Client: What is the target, and where does the starting binder sit? The binder is a nanobody, and both chains are numbered sequentially.
Target sequence: LTALIHELFLPLGVGCEELSPDKNEESSLEDSTVTLSYTYSKQADSNDHFFWYQQYPGKPPEFLLYISGLNVTRPAESLKSDTKFSTKLSEEKRGVILQISSAAVTDSVVYYCAVSDFNSHDTENQIR
Starting nanobody: QVQLQESGGGLVQPGGSLRLSCAASGSTFRGNGVGWYRQAPGKQREPVAISLEEDNTAYAEPVKGRFTISRDNAQNKVYLQMNSLKPEDTAVYYCWLLNFRSASDSWGQGTQVTVSS

Consultant: The target is an immunoglobulin V-set domain-containing protein from the fish Sparus aurata, possibly one domain of it. All structures and binding effects here are computed; none was measured. The site is a greasy, aromatic patch, the target's F51, F63, Y66, V72 and F118, with charged R74, E77 and K80 at one side and polar S46, H49 and N119 elsewhere. The binder's CDR3 covers the aromatics with W96, L98 and F100. In CDR2, L52 meets Y66 and V72, while E53 forms a salt bridge with K80.

Client: Round one joins R30S in CDR1 to F100Y and D105S in CDR3. How does R30S+F100Y+D105S do?

Consultant: It is superior by the score and becomes the baseline. Y100 keeps F100's contacts with the target's F63, Y66 and R74 and its backbone hydrogen bond to Y53, and adds F51. S105 still rests on F118, as D105 did, and position 30 has no steady contact either way. An aromatic side chain with a polar end plausibly suits this mixed patch, but the round cannot credit any one mutation.

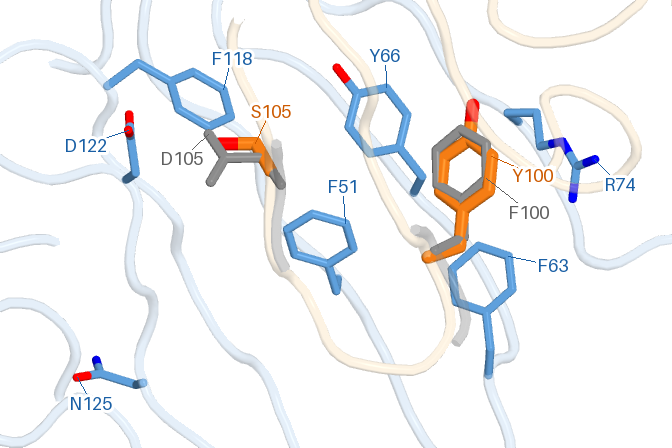
F100Y and D105S near the target's F51, F63, Y66, R74 and F118, with the old side chains gray, the new ones orange and the target's residues blue. The close-ups each come from a single predicted structure, whose polar contacts are dashed; a bond that most other predictions lack is treated as absent in the text.

Client: Round two is Y100D alone, in CDR3. What does it do?

Consultant: Computed binding goes down, so the baseline stays. D100 gains a salt bridge with the target's R74 and still meets F63 and Y66, but it gives up F51 and the backbone hydrogen bond to Y53. The likely reason is that a small charged group cannot replace an aromatic ring here.

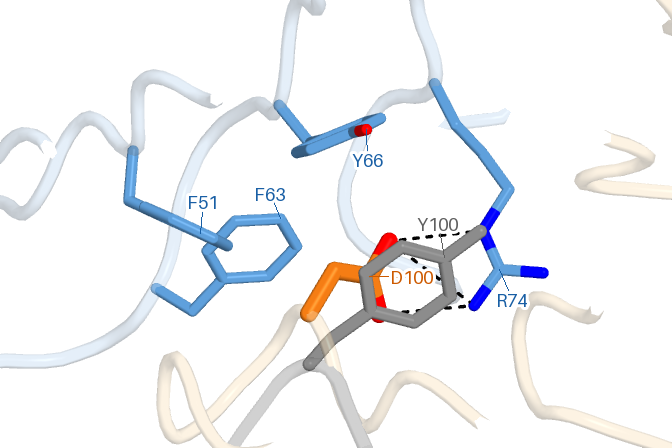
Y100D beside the target's F51, F63, Y66 and R74.

Client: Round three pairs E53D in CDR2 with S106D in CDR3. Where does E53D+S106D land?

Consultant: The pair is more likely to bind, by the model, and is the new baseline. D53 does what E53 did: it lies against the target's R74, forms salt bridges with R74 and K80, and sits near the like charge of E77. D106, like S106, has no steady contact, and N56 even loses a hydrogen bond to the backbone of T73. The contacts don't explain the gain.

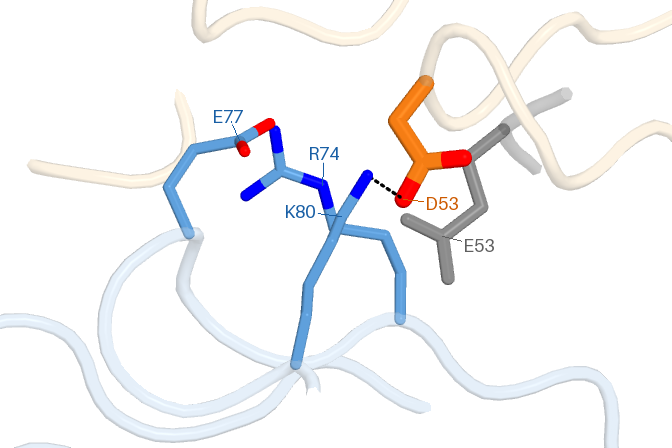
E53D facing the target's R74, E77 and K80.

Client: Round four is E54Y in CDR2 plus Y100I in CDR3. The outcome?

Consultant: E54Y+Y100I is predicted to destabilize the complex strongly; the baseline holds. E54 sat near the like charge of the target's E77, whereas Y54 finds no steady partner. I100 keeps F63 and R74 but loses F51, Y66 and the backbone bond to Y53, and D53 loses its salt bridge with R74. Isoleucine's lack of an aromatic ring may contribute, though the mutations are not separated.

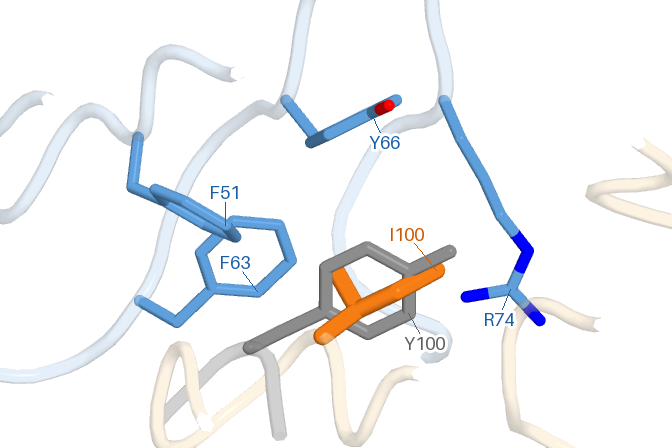
Y100I against the target's F51, F63, Y66 and R74.

Client: Round five takes A58P in CDR2 with Y100H and S105M in CDR3. How does A58P+Y100H+S105M fare?

Consultant: It is far inferior by the score, and the baseline is unchanged. The binder shifts on the target. P58 meets R74 where A58 met V72. H100 hydrogen-bonds to Y53 and touches F63, but leaves F51, Y66 and R74. M105 gains F51 and S116 while keeping F118. L52 also loses V72, so the new contacts possibly come at the cost of the old fit; which mutation is to blame stays open.

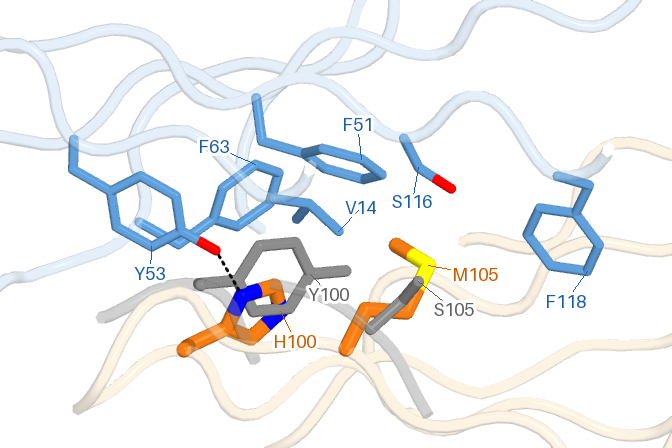
Y100H and S105M near the target's F51, Y53, F63, S116 and F118, with the old binder laid onto the new pose.

Client: Round six combines L52R in CDR2 with Y100F and S102R in CDR3. What about L52R+Y100F+S102R?

Consultant: Computed binding goes down sharply, and the baseline stays. R52 keeps L52's contacts with the target's Y66, V72 and R74 and adds hydrogen bonds to Y66 and S68. F100 keeps every contact Y100 had, and position 102 only grazes Y53 before and after. The pose moves, however, and Y37 loses its hydrogen bond to H49. One plausible cost is arginine's positive charge near R74, but nothing here isolates it.

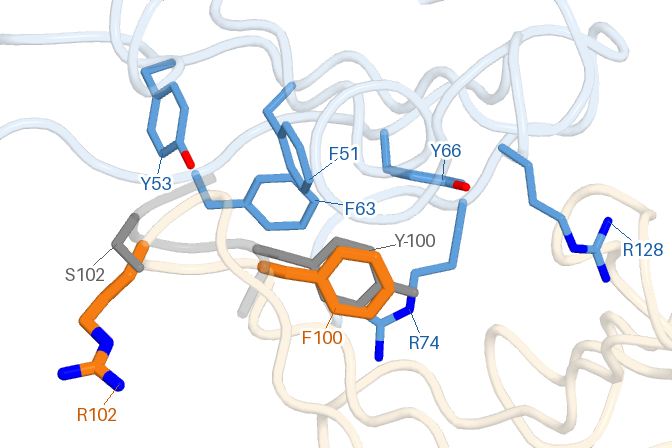
Y100F and S102R near the target's F51, Y53, F63, Y66 and R74.

Client: Round seven is L98F+S105G+D106N, all in CDR3. Does the complex hold?

Consultant: This one is much less likely to bind, by the model, so the baseline remains. L98 had been resting on the target's F51 and Y66, and S105 on F118, while D106 had no steady contact. The model finds no reliable placement for the mutant, so there are no new contacts to read and no way to assign blame.

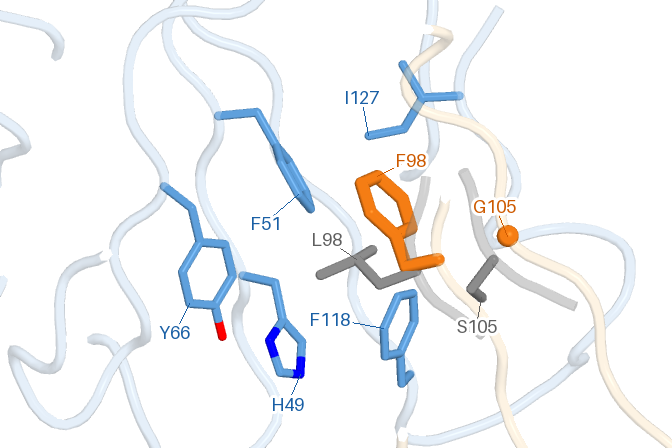
L98F and S105G near the target's H49, F51, Y66 and F118.

Client: Round eight is S104T alone, in CDR3. What changes?

Consultant: T104 is predicted to stabilize the complex, and it joins the baseline. S104 had no steady contact; T104 just grazes the target's F118. The pose also shifts: G31 gains a backbone hydrogen bond to R74, R45's moves from N47 to N119, and P47 now lies against N47. Threonine's extra methyl group may help a little at F118, but the shift could matter as much.

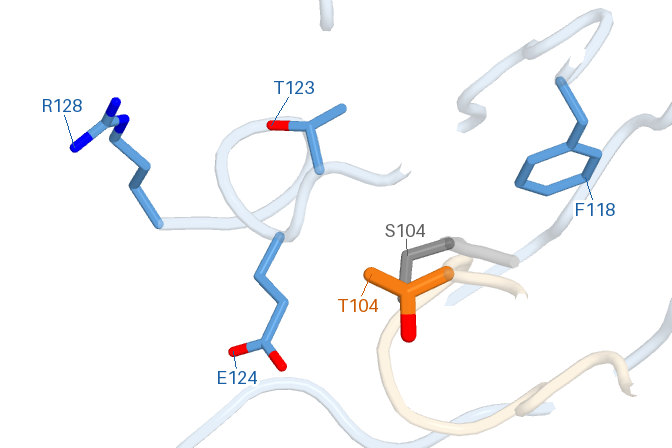
S104T near the target's F118, T123, E124 and R128.

Client: Round nine is S105R alone, in CDR3. And its effect?

Consultant: It is far inferior by the score; the baseline stands. R105 keeps the target's F118 and adds hydrogen bonds to S116 and to the backbone of D117 and S120. Yet the pose shifts, and the hydrogen bonds that G31, Y37 and R45 made to R74, H49 and N119 disappear. A long, charged side chain is probably too bulky for this spot.

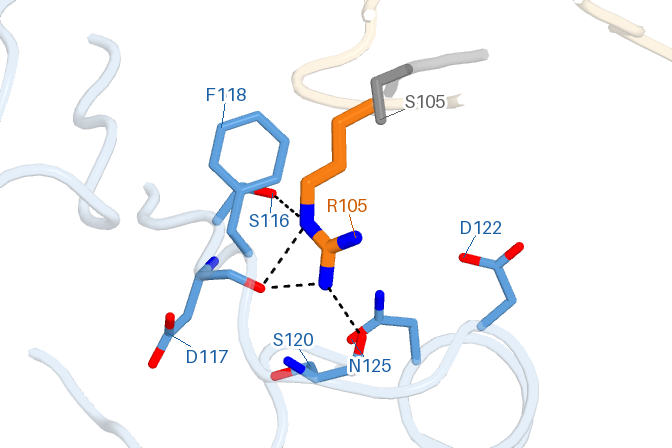
S105R near the target's S116, D117, F118 and S120.

Client: Round ten is N56F in CDR2 with Y100E in CDR3. How does N56F+Y100E score?

Consultant: The pair is predicted to destabilize the complex severely, leaving the baseline as it was. N56 only skimmed the target's T73, R74 and P75, while Y100 covered F51, F63, Y66 and R74. No trustworthy pose emerges for the mutant. Swapping an aromatic ring for a charge at 100 is a plausible problem, but N56F may share the blame.

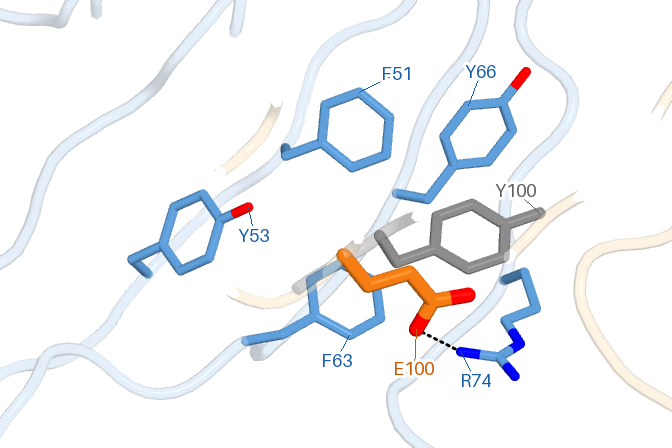
Y100E facing the target's F51, Y53, F63, Y66 and R74.

Client: Round eleven stays in CDR2 with N56Y+A58F. Which way does it go?

Consultant: Sharply down in computed binding, with no change to the baseline. Y56 gains firmer contact with the target's R74 and P75, and F58 reaches L70 instead of A58's V72. Meanwhile the pose shifts, and the backbone hydrogen bonds from G31 to R74 and from R45 to N119 are lost. Two large rings may crowd this edge, though their effects can't be told apart.

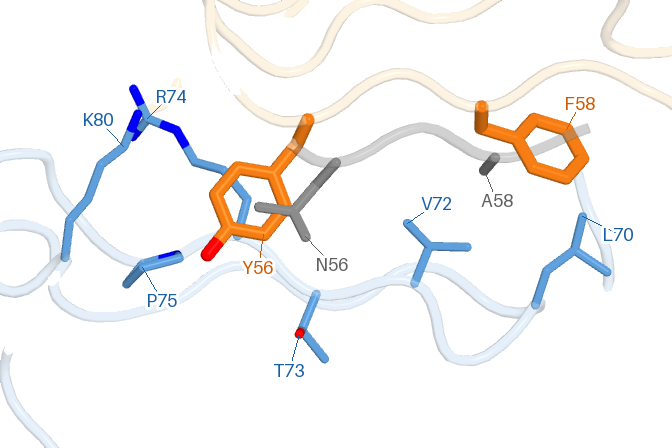
N56Y and A58F near the target's L70, V72, R74 and P75.

Client: Round twelve is D53N alone, in CDR2. What happens?

Consultant: N53 is much less likely to bind, by the model, so D53 stays in the baseline. D53 formed salt bridges with the target's R74 and K80; N53 only rests against R74. Asparagine is close to aspartate in size but uncharged, so the lost negative charge is the likeliest cause.

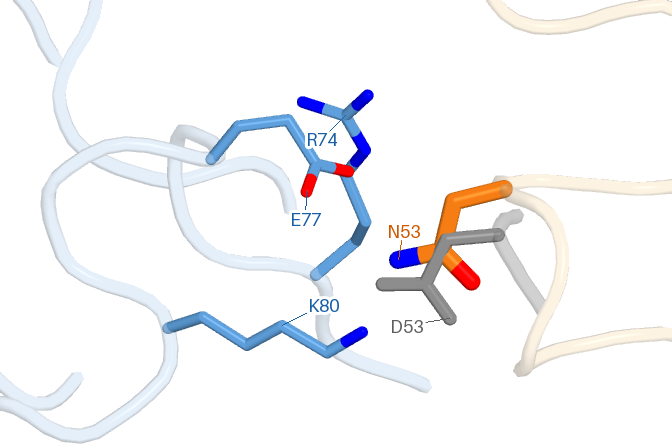
D53N facing the target's R74, E77 and K80.

Client: Round thirteen is T104F+S105W, neighbours in CDR3. The verdict?

Consultant: Far inferior by the score, and the baseline holds. W105 keeps the target's F118 and adds H49 and a hydrogen bond to S116, while F104 loses even T104's light touch on F118. The pose shifts, and both G31's backbone bond to R74 and D53's packing there go. Bulk is a reasonable suspect, without saying at which position.

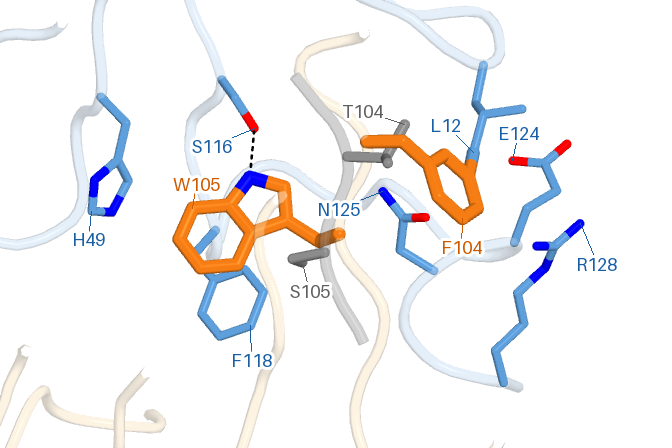
T104F and S105W near the target's H49, S116 and F118.

Client: Round fourteen joins T57S in CDR2 to T104S and S105R in CDR3. How does T57S+T104S+S105R do?

Consultant: It is predicted to destabilize the complex, and the baseline is kept. S57 and S104 lose the faint touches T57 and T104 had on the target's V72 and F118. R105 still meets F118, but without the hydrogen bonds it made in round nine. The backbone bonds from G31 to R74 and R45 to N119 vanish as the pose shifts. Arginine's size at 105 may again be at fault.

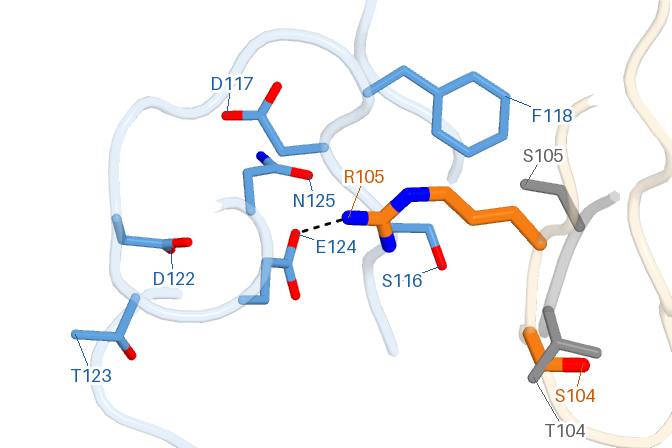
T104S and S105R near the target's S116, D117, F118 and D122.

Client: Round fifteen is T104Q alone, in CDR3. Its result?

Consultant: Computed binding goes down, so T104 remains. Q104 has no steady contact, where T104 brushed the target's F118. The pose shifts, R45 loses its backbone bond to N119, and D53 no longer lies against K80. A longer, more polar side chain perhaps fits less well beside F118.

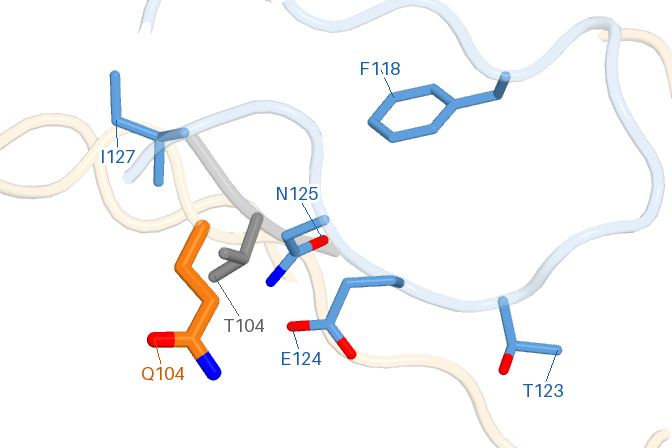
T104Q near the target's F118, T123, E124 and N125.

Client: Round sixteen is T57I in CDR2 with Y100F and A103S in CDR3. Where does T57I+Y100F+A103S end up?

Consultant: Much less likely to bind, by the model; the baseline is unchanged. F100 keeps the target's F63, Y66 and R74 but loses F51 and the backbone bond to Y53. S103 stays on F51 and adds a hydrogen bond to Y53, while I57 loses T57's slight touch on V72. Losing tyrosine's hydroxyl may matter, but three mutations moved together.

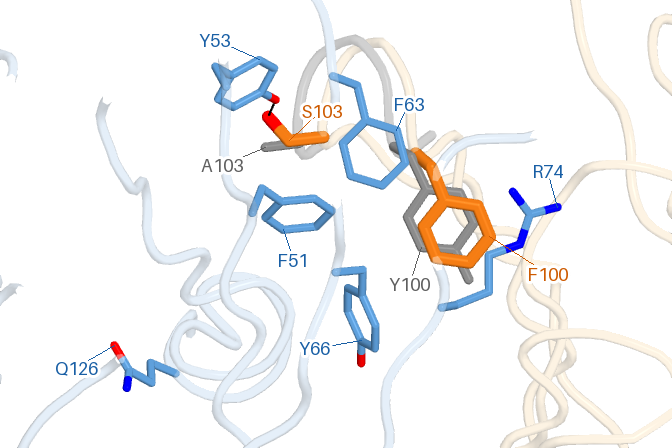
Y100F and A103S near the target's F51, Y53, F63, Y66 and R74.

Client: That was the last round. Which design is best overall?

Consultant: The round eight design, predicted to be far superior to the start. It carries R30S, E53D, F100Y, S104T, D105S and S106D.
Final nanobody: QVQLQESGGGLVQPGGSLRLSCAASGSTFSGNGVGWYRQAPGKQREPVAISLDEDNTAYAEPVKGRFTISRDNAQNKVYLQMNSLKPEDTAVYYCWLLNYRSATSDWGQGTQVTVSS

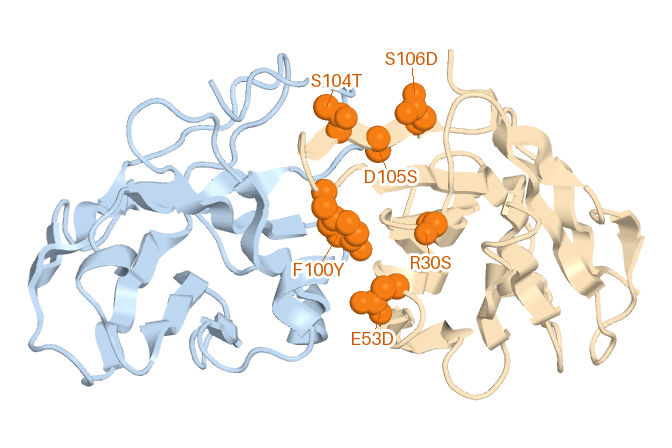
The whole final complex, target pale blue and binder pale orange, with the side chains that differ from the start as orange spheres.

Client: So what does this target want from a binder?

Consultant: The predictions favor an aromatic side chain at binder position 100, against the target's F51, F63, Y66 and R74. Tyrosine is the best seen: aspartate loses on its own, while phenylalanine, isoleucine, histidine and glutamate lose only in company, so their share is uncertain. Position 53 needs a negative charge for R74 and K80, as D53N shows by itself.

Beside F118, the predictions favor small side chains: serine at 105, where arginine fails alone, and threonine at 104, where glutamine does. Leucines at 52 and 98 and alanine at 58 serve the greasy surface, and N56 sits lightly at its edge; their replacements all lose, but never in isolation. W96 and W107, which cover F118, were never varied.

What to avoid is trading the established fit for new contacts. Several losing variants gain hydrogen bonds or packing while the pose shifts and older contacts disappear.